Designing a minibinder against the ribosomal processing cysteine protease Prp

How do you cover a helical surface where leucines and phenylalanines lie among serines, a histidine and several charged side chains? A binder has to bury the greasy groups without leaving their polar neighbours stranded away from water. That is the problem at this site on the ribosomal processing cysteine protease Prp from an Oscillospiraceae bacterium. All structures and binding changes here are computed by a model, not measured.

The target sequence: MITAVFYKKGSDFSGFRVSGHAGYDDHGFDIVCASVSSAVELTADLITDSFKFKAETEVADNAVTLKIAEISEENQKTASKIIEGLKVHLDFLGKSFERTIKTKISEV

The starting minibinder, 89 residues long: SSFIEIFSSAKSPEEKRRVASEFAEEAVEKIKKKLKKKKSKEKIDKLKEYAANLYEGAGAGILANKGVDAEKILKVIYDTIERFLKFLN

Predicted starting complex, target first:
Amino acid sequence: MITAVFYKKGSDFSGFRVSGHAGYDDHGFDIVCASVSSAVELTADLITDSFKFKAETEVADNAVTLKIAEISEENQKTASKIIEGLKVHLDFLGKSFERTIKTKISEV
Amino acid sequence: SSFIEIFSSAKSPEEKRRVASEFAEEAVEKIKKKLKKKKSKEKIDKLKEYAANLYEGAGAGILANKGVDAEKILKVIYDTIERFLKFLN
């Protein structure tokens, strides 16, 4: 089971933590894990590399965490839309591959 | 007819979302045709929703940040849509 927690501050997404193991068969797991890893990498690269927004990132063996740091209100809204896109994608993957992905929102 | 020119001239947040959604739809349909993909309407509609969020966020971010490489950002978004369309089945 991959678990994706989306941090929300007020109406804005402020970060995420994606962790866990899909639990699908070996070939199906590779597809789900590859798609999740690609979406997470893109989201992080847009925020930190393309827009150069200040964010804390932590990469561990079994989890990726990104938390937006102090940035302008306009840039927070940009980051929020990009992070929301990740959630939409993971929600869709979880519908397509049952019992692989769980998403939740954590108010901060 | 660049996305940024049309997005910047939109007068309201609702109009900006509409412009982003239109460009997202065009991108998804063009890539779908290029890849000769036969996909369910539900899967395509979800990809368009994802793409619309990316275009809306990027549009707002590019307008707010004068130093960013807008064309590179938009290319990254387009390539991402293509990547996900290839995974969609």

Each step mutates the parent, meaning the best design so far. At the outset that is the starting design, which the model cannot place reliably on the target.

Step 1, Ala60Gln + Phe84Tyr, is predicted to be neutral. The binder does acquire a defined position, with Gln60 on its third helix brushing target Thr78 and Lys81, and Tyr84 on its fourth helix resting against target His89. These contacts bring no net advantage, so neither mutation is kept.

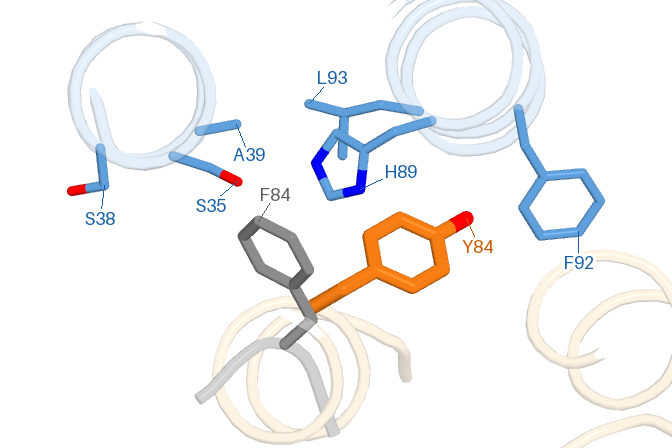
Phe84Tyr, with the old side chain in gray, the new one in orange, and target residues including Ser38, His89 and Phe92 in blue. The close-ups each come from a single predicted structure, whose polar contacts are dashed; the text follows the consensus of the predictions, so the two can differ.

Step 2, Phe84Ile, far outperforms the parent in silico. The binder now settles onto the target with Ile84 against target His89. Tyrosine reaches that histidine too, so the likely difference is shape: a compact, branched aliphatic group may fit here better than either aromatic ring. This variant becomes the parent.

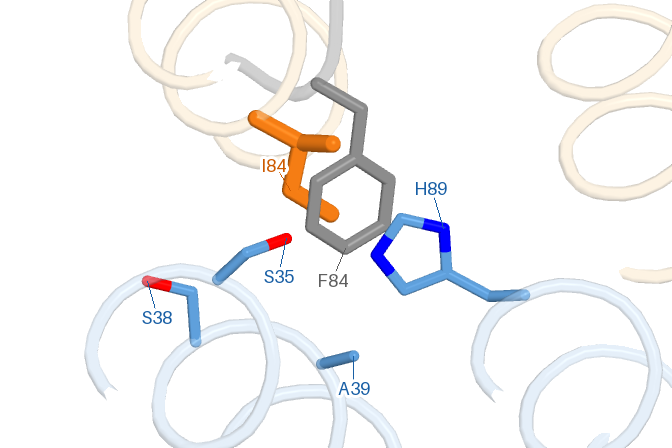
Phe84Ile beside target Ser35, Ser38, Ala39 and His89.

Step 3 is Val76Leu, which is predicted to be highly advantageous. On binder helix 4, valine only grazes target Leu42, whereas leucine sits firmly against it. Binder Ile84 also picks up a contact with target Ser38. The extra carbon plausibly closes a hydrophobic gap and helps seat the helix. Leu76 is carried forward with Ile84.

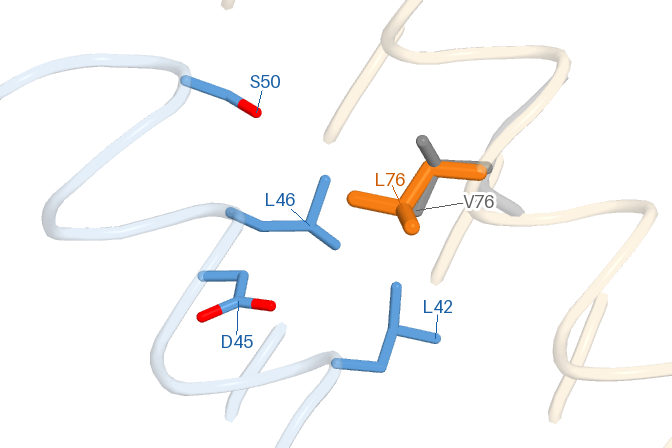
Val76Leu with target Leu42, Asp45, Leu46 and Ser50.

In step 4, Leu54Phe + Asn65Asp makes the design much less likely to bind, by the model. In the parent, Leu54 on helix 3 lies against target Leu42, and the loop residue Asn65 hydrogen-bonds to target Asn75. The variant has no dependable placement. The ring may crowd the interface, or aspartate may lack a needed hydrogen-bond donor, but the two effects cannot be separated.

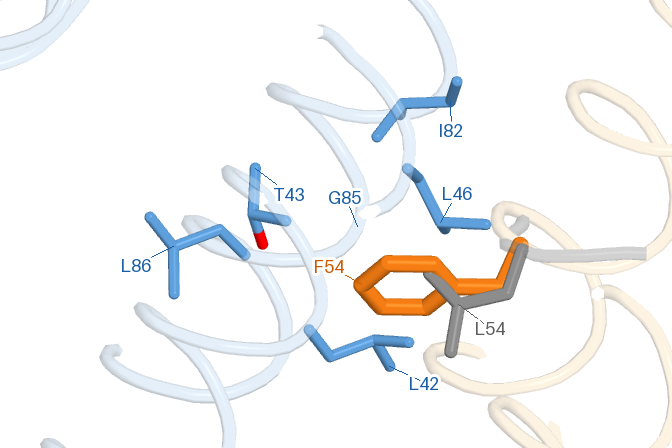
Leu54Phe among target residues including Leu42, Leu46, Ile82 and Leu86.

Step 5, Gly57Gln, underperforms badly in silico. Gly57 on binder helix 3 skims target Thr78, Lys81 and Ile82, and with glutamine the model no longer finds a convincing complex. Light contact need not mean spare room, since glycine may be what lets the helices approach so closely.

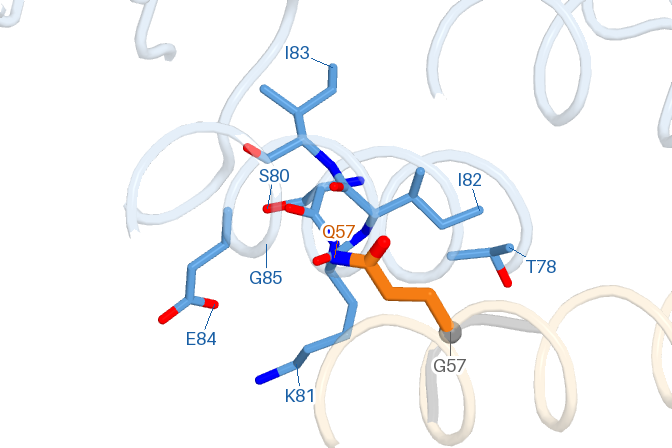
Gly57Gln laid onto the parent's pose, near target residues including Thr78, Lys81 and Ile82.

Step 6, Lys43Arg, is predicted to be tolerated, with essentially no change. Either long side chain reaches from binder helix 3 to lean on target Phe92. A salt bridge appears between binder Glu42 and target Lys95 without evident benefit, and the parent keeps its lysine.

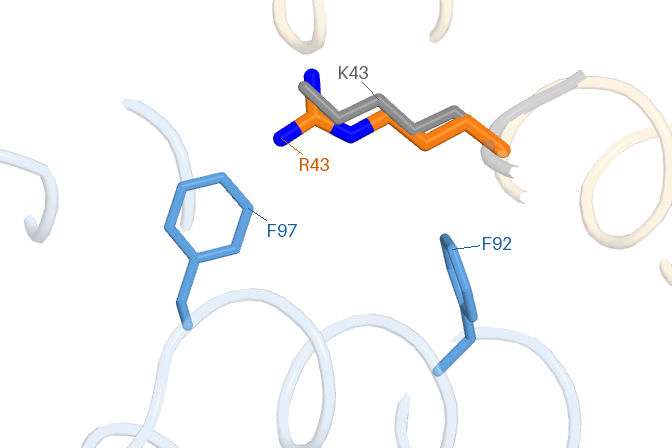
Lys43Arg next to target Phe92 and Phe97.

Step 7, Ile62Val, underperforms the parent in silico. Valine on binder helix 3 still meets target Phe51, as isoleucine does, but a hydrogen bond between binder Arg83 and target Ser38 disappears. The smaller side chain probably covers less of the ring and may shift how the binder sits.

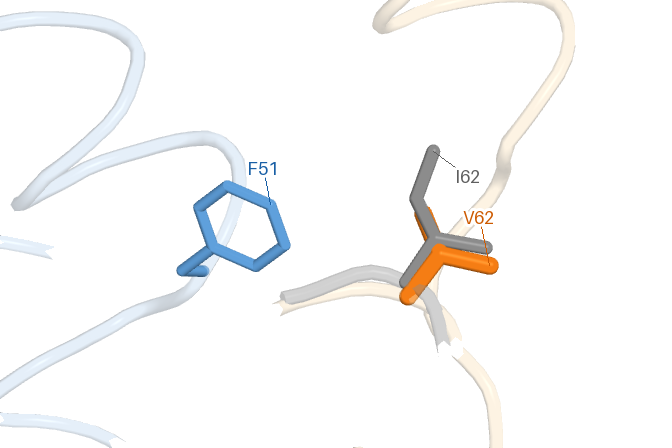
Ile62Val beside target Phe51.

Step 8 brings Ile73Phe, predicted to be severely damaging. Ile73 on binder helix 4 nestles against target Ser50 and Phe51, while the phenylalanine variant cannot be placed with confidence. Both side chains are hydrophobic, which points to size or shape as the trouble.

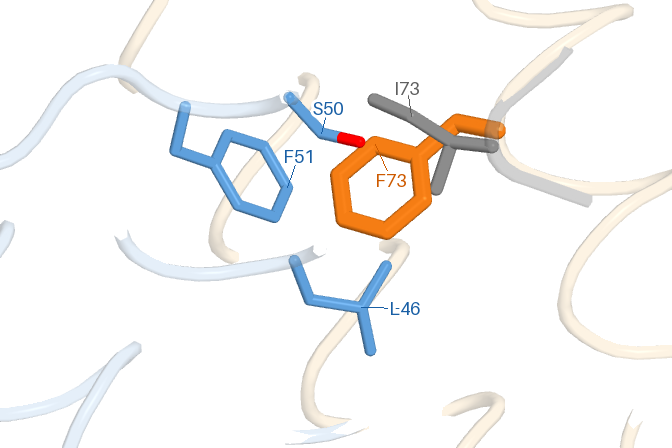
Ile73Phe laid onto the parent's pose, with target Leu46, Ser50 and Phe51.

With Ile73Tyr + Leu88Gln in step 9, the model again finds binding far less likely. The parent's Ile73 contacts target Ser50 and Phe51, and its Leu88, at the end of helix 4, lightly touches target Ile31, His89, Leu93 and Phe97. No reliable arrangement survives the pair. A ring at position 73 could be enough, given step 8, so the effect of Gln88 remains unknown.

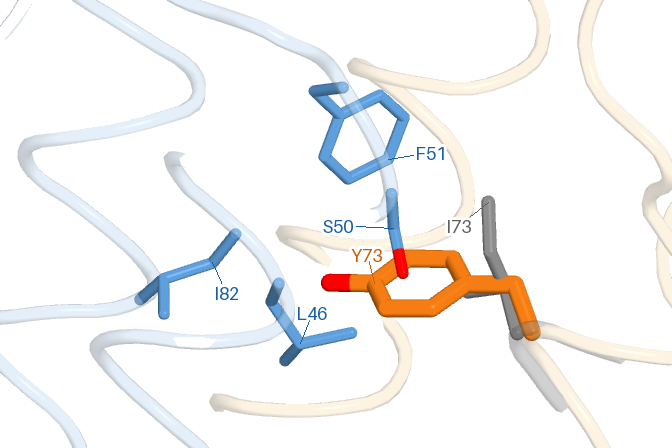
Ile73Tyr laid onto the parent's pose, with target Leu46, Ser50, Phe51 and Ile82.

Step 10, Glu56Lys + Ala64Ile, heavily underperforms in silico. On the parent's helix 3, Glu56 lies along target Lys81 and forms a salt bridge with it, while Ala64 abuts target Glu74. The variant's position is uncertain. Lysine would turn attraction into repulsion, and isoleucine may be too bulky, so either could contribute.

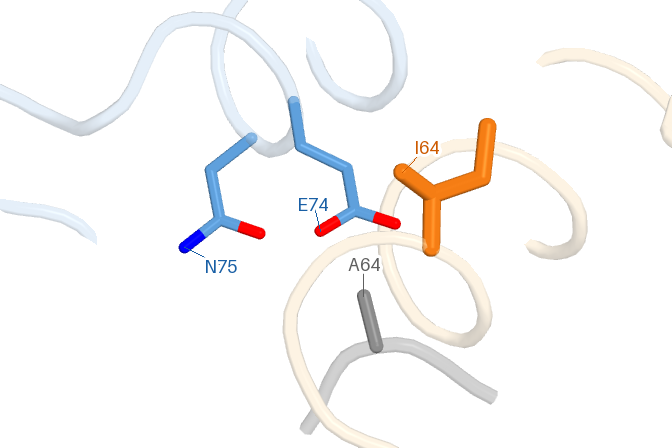
Ala64Ile laid onto the parent's pose, beside target Glu74 and Asn75.

Step 11, Gly61Ile, is predicted to be very damaging. Gly61 on binder helix 3 just reaches target Phe51 and Thr78, and isoleucine leaves no well-defined complex. As at position 57, one turn away, there seems to be little space for a large side chain.

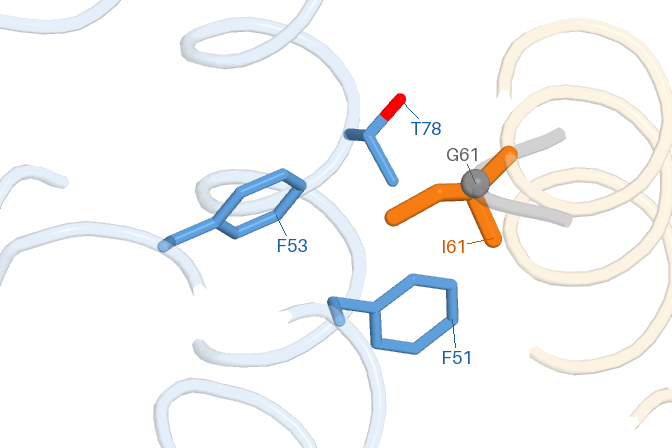
Gly61Ile with target Phe51, Phe53 and Thr78.

Step 12, Leu76Phe, leaves the design much less likely to bind, by the model. Binder Leu76 fits against target Leu42, but the phenylalanine variant finds no clear seat. Together with step 3, this suggests a narrow size window, with valine too short and phenylalanine too large or rigid.

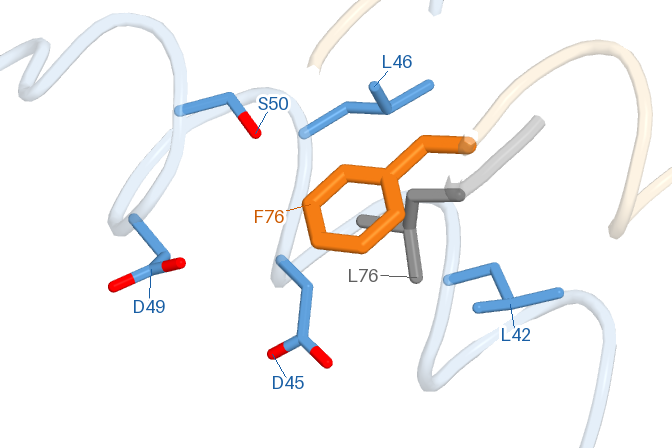
Leu76Phe near target Leu42, Asp45, Leu46, Asp49 and Ser50.

In step 13, Glu49Ala underperforms by a wide margin in silico. Glu49 on binder helix 3 rests on target Val88, whereas alanine makes no consistent contact, and binder Ile84 also loses target Ser38. Valine has no charge to pair with, so the glutamate may matter for its reach and its methylene groups.

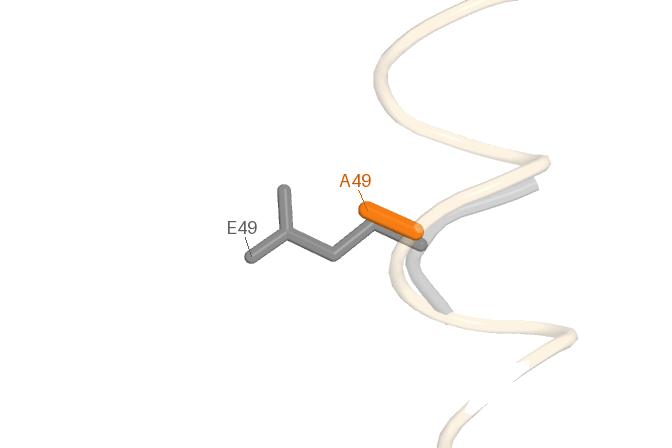
Glu49Ala with the old binder laid onto the new pose, and no target residue near enough to draw.

Step 14, Glu56Phe, is predicted to be strongly damaging. It removes the binder's acidic partner for target Lys81, and the model can no longer settle on a complex. Both replacements tried at position 56 remove the negative charge, which suggests that the salt bridge matters and that bulk cannot replace it.

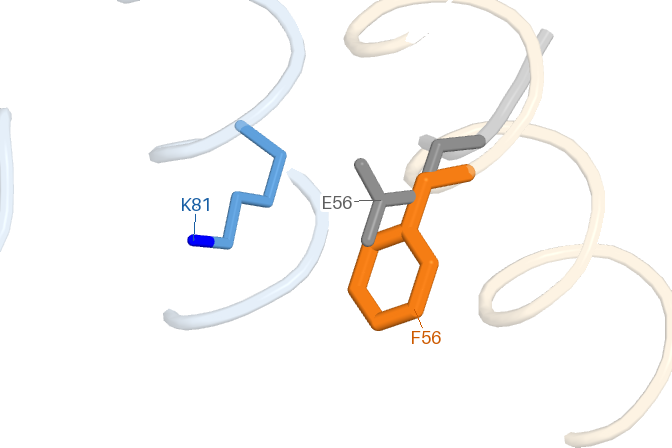
Glu56Phe beside target Lys81.

Step 15, Ile62Gln, makes binding far less likely, by the model. The parent's Ile62 covers target Phe51, while the glutamine variant has no trustworthy placement. A polar amide is presumably a poorer partner for that ring than even the undersized valine.

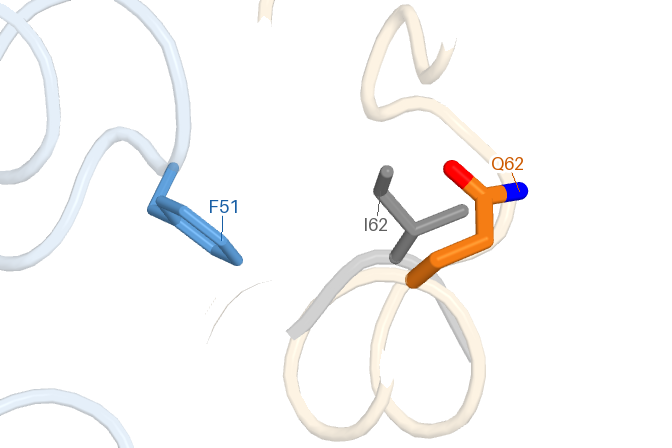
Ile62Gln next to target Phe51.

Step 16, Lys46Glu + Ala60Thr, outperforms the parent in silico. On binder helix 3, Lys46 leans on target Phe92. Glu46 keeps that contact and adds both packing and a hydrogen bond with target His89. Binder Thr60, like the alanine before it, only brushes target Thr78. A carboxylate accepting a hydrogen bond from histidine is an appealing explanation, but neither mutation is tested alone. Both are kept.

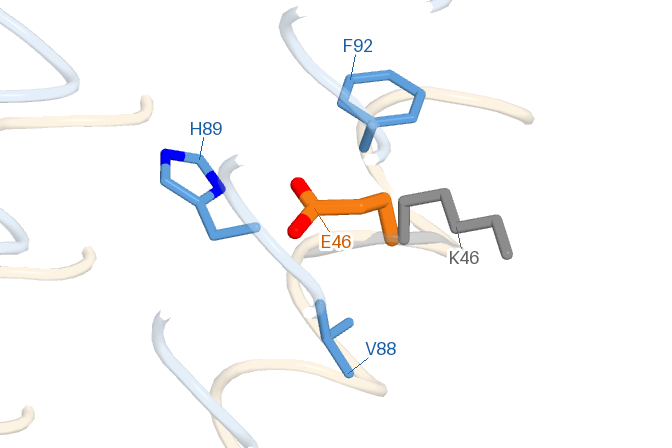
Lys46Glu with target Val88, His89 and Phe92.

The best design overall is therefore Lys46Glu + Ala60Thr + Val76Leu + Phe84Ile. It far outperforms the start in silico, and its interface is predicted with confidence.

Its sequence: SSFIEIFSSAKSPEEKRRVASEFAEEAVEKIKKKLKKKKSKEKIDELKEYAANLYEGAGTGILANKGVDAEKILKLIYDTIERILKFLN

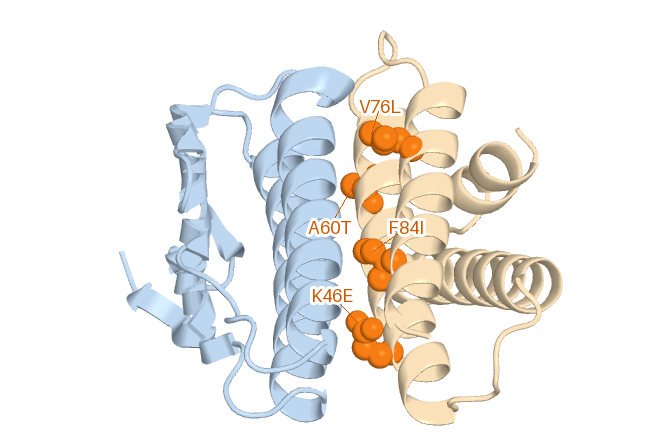
The whole final complex, with the target in pale blue, the binder in pale orange, and side chains that differ from the start as orange spheres.

For this target, the predictions favor two binder helices presenting carefully sized aliphatic side chains. Binder Leu54 and Leu76 meet target Leu42, binder Ile62 and Ile73 meet target Phe51, and binder Ile84 sits against target Ser38, Ala39 and His89. Glycine is favored at binder positions 57 and 61, where helix 3 passes close to the target, and in the final model the Gly61 backbone hydrogen-bonds to target Thr78.

Around that core, the predictions favor binder glutamates at 56 for target Lys81, at 49 for target Val88 and, as tested together with Thr60, at 46 for target His89. Either lysine or arginine at binder position 43 serves for target Phe92. The binder changes they argue against are aromatic rings at 73, 76 and 84, large side chains at 57 and 61, a smaller or polar residue at 62, trimming 49 to alanine, and losing the negative charge at 56.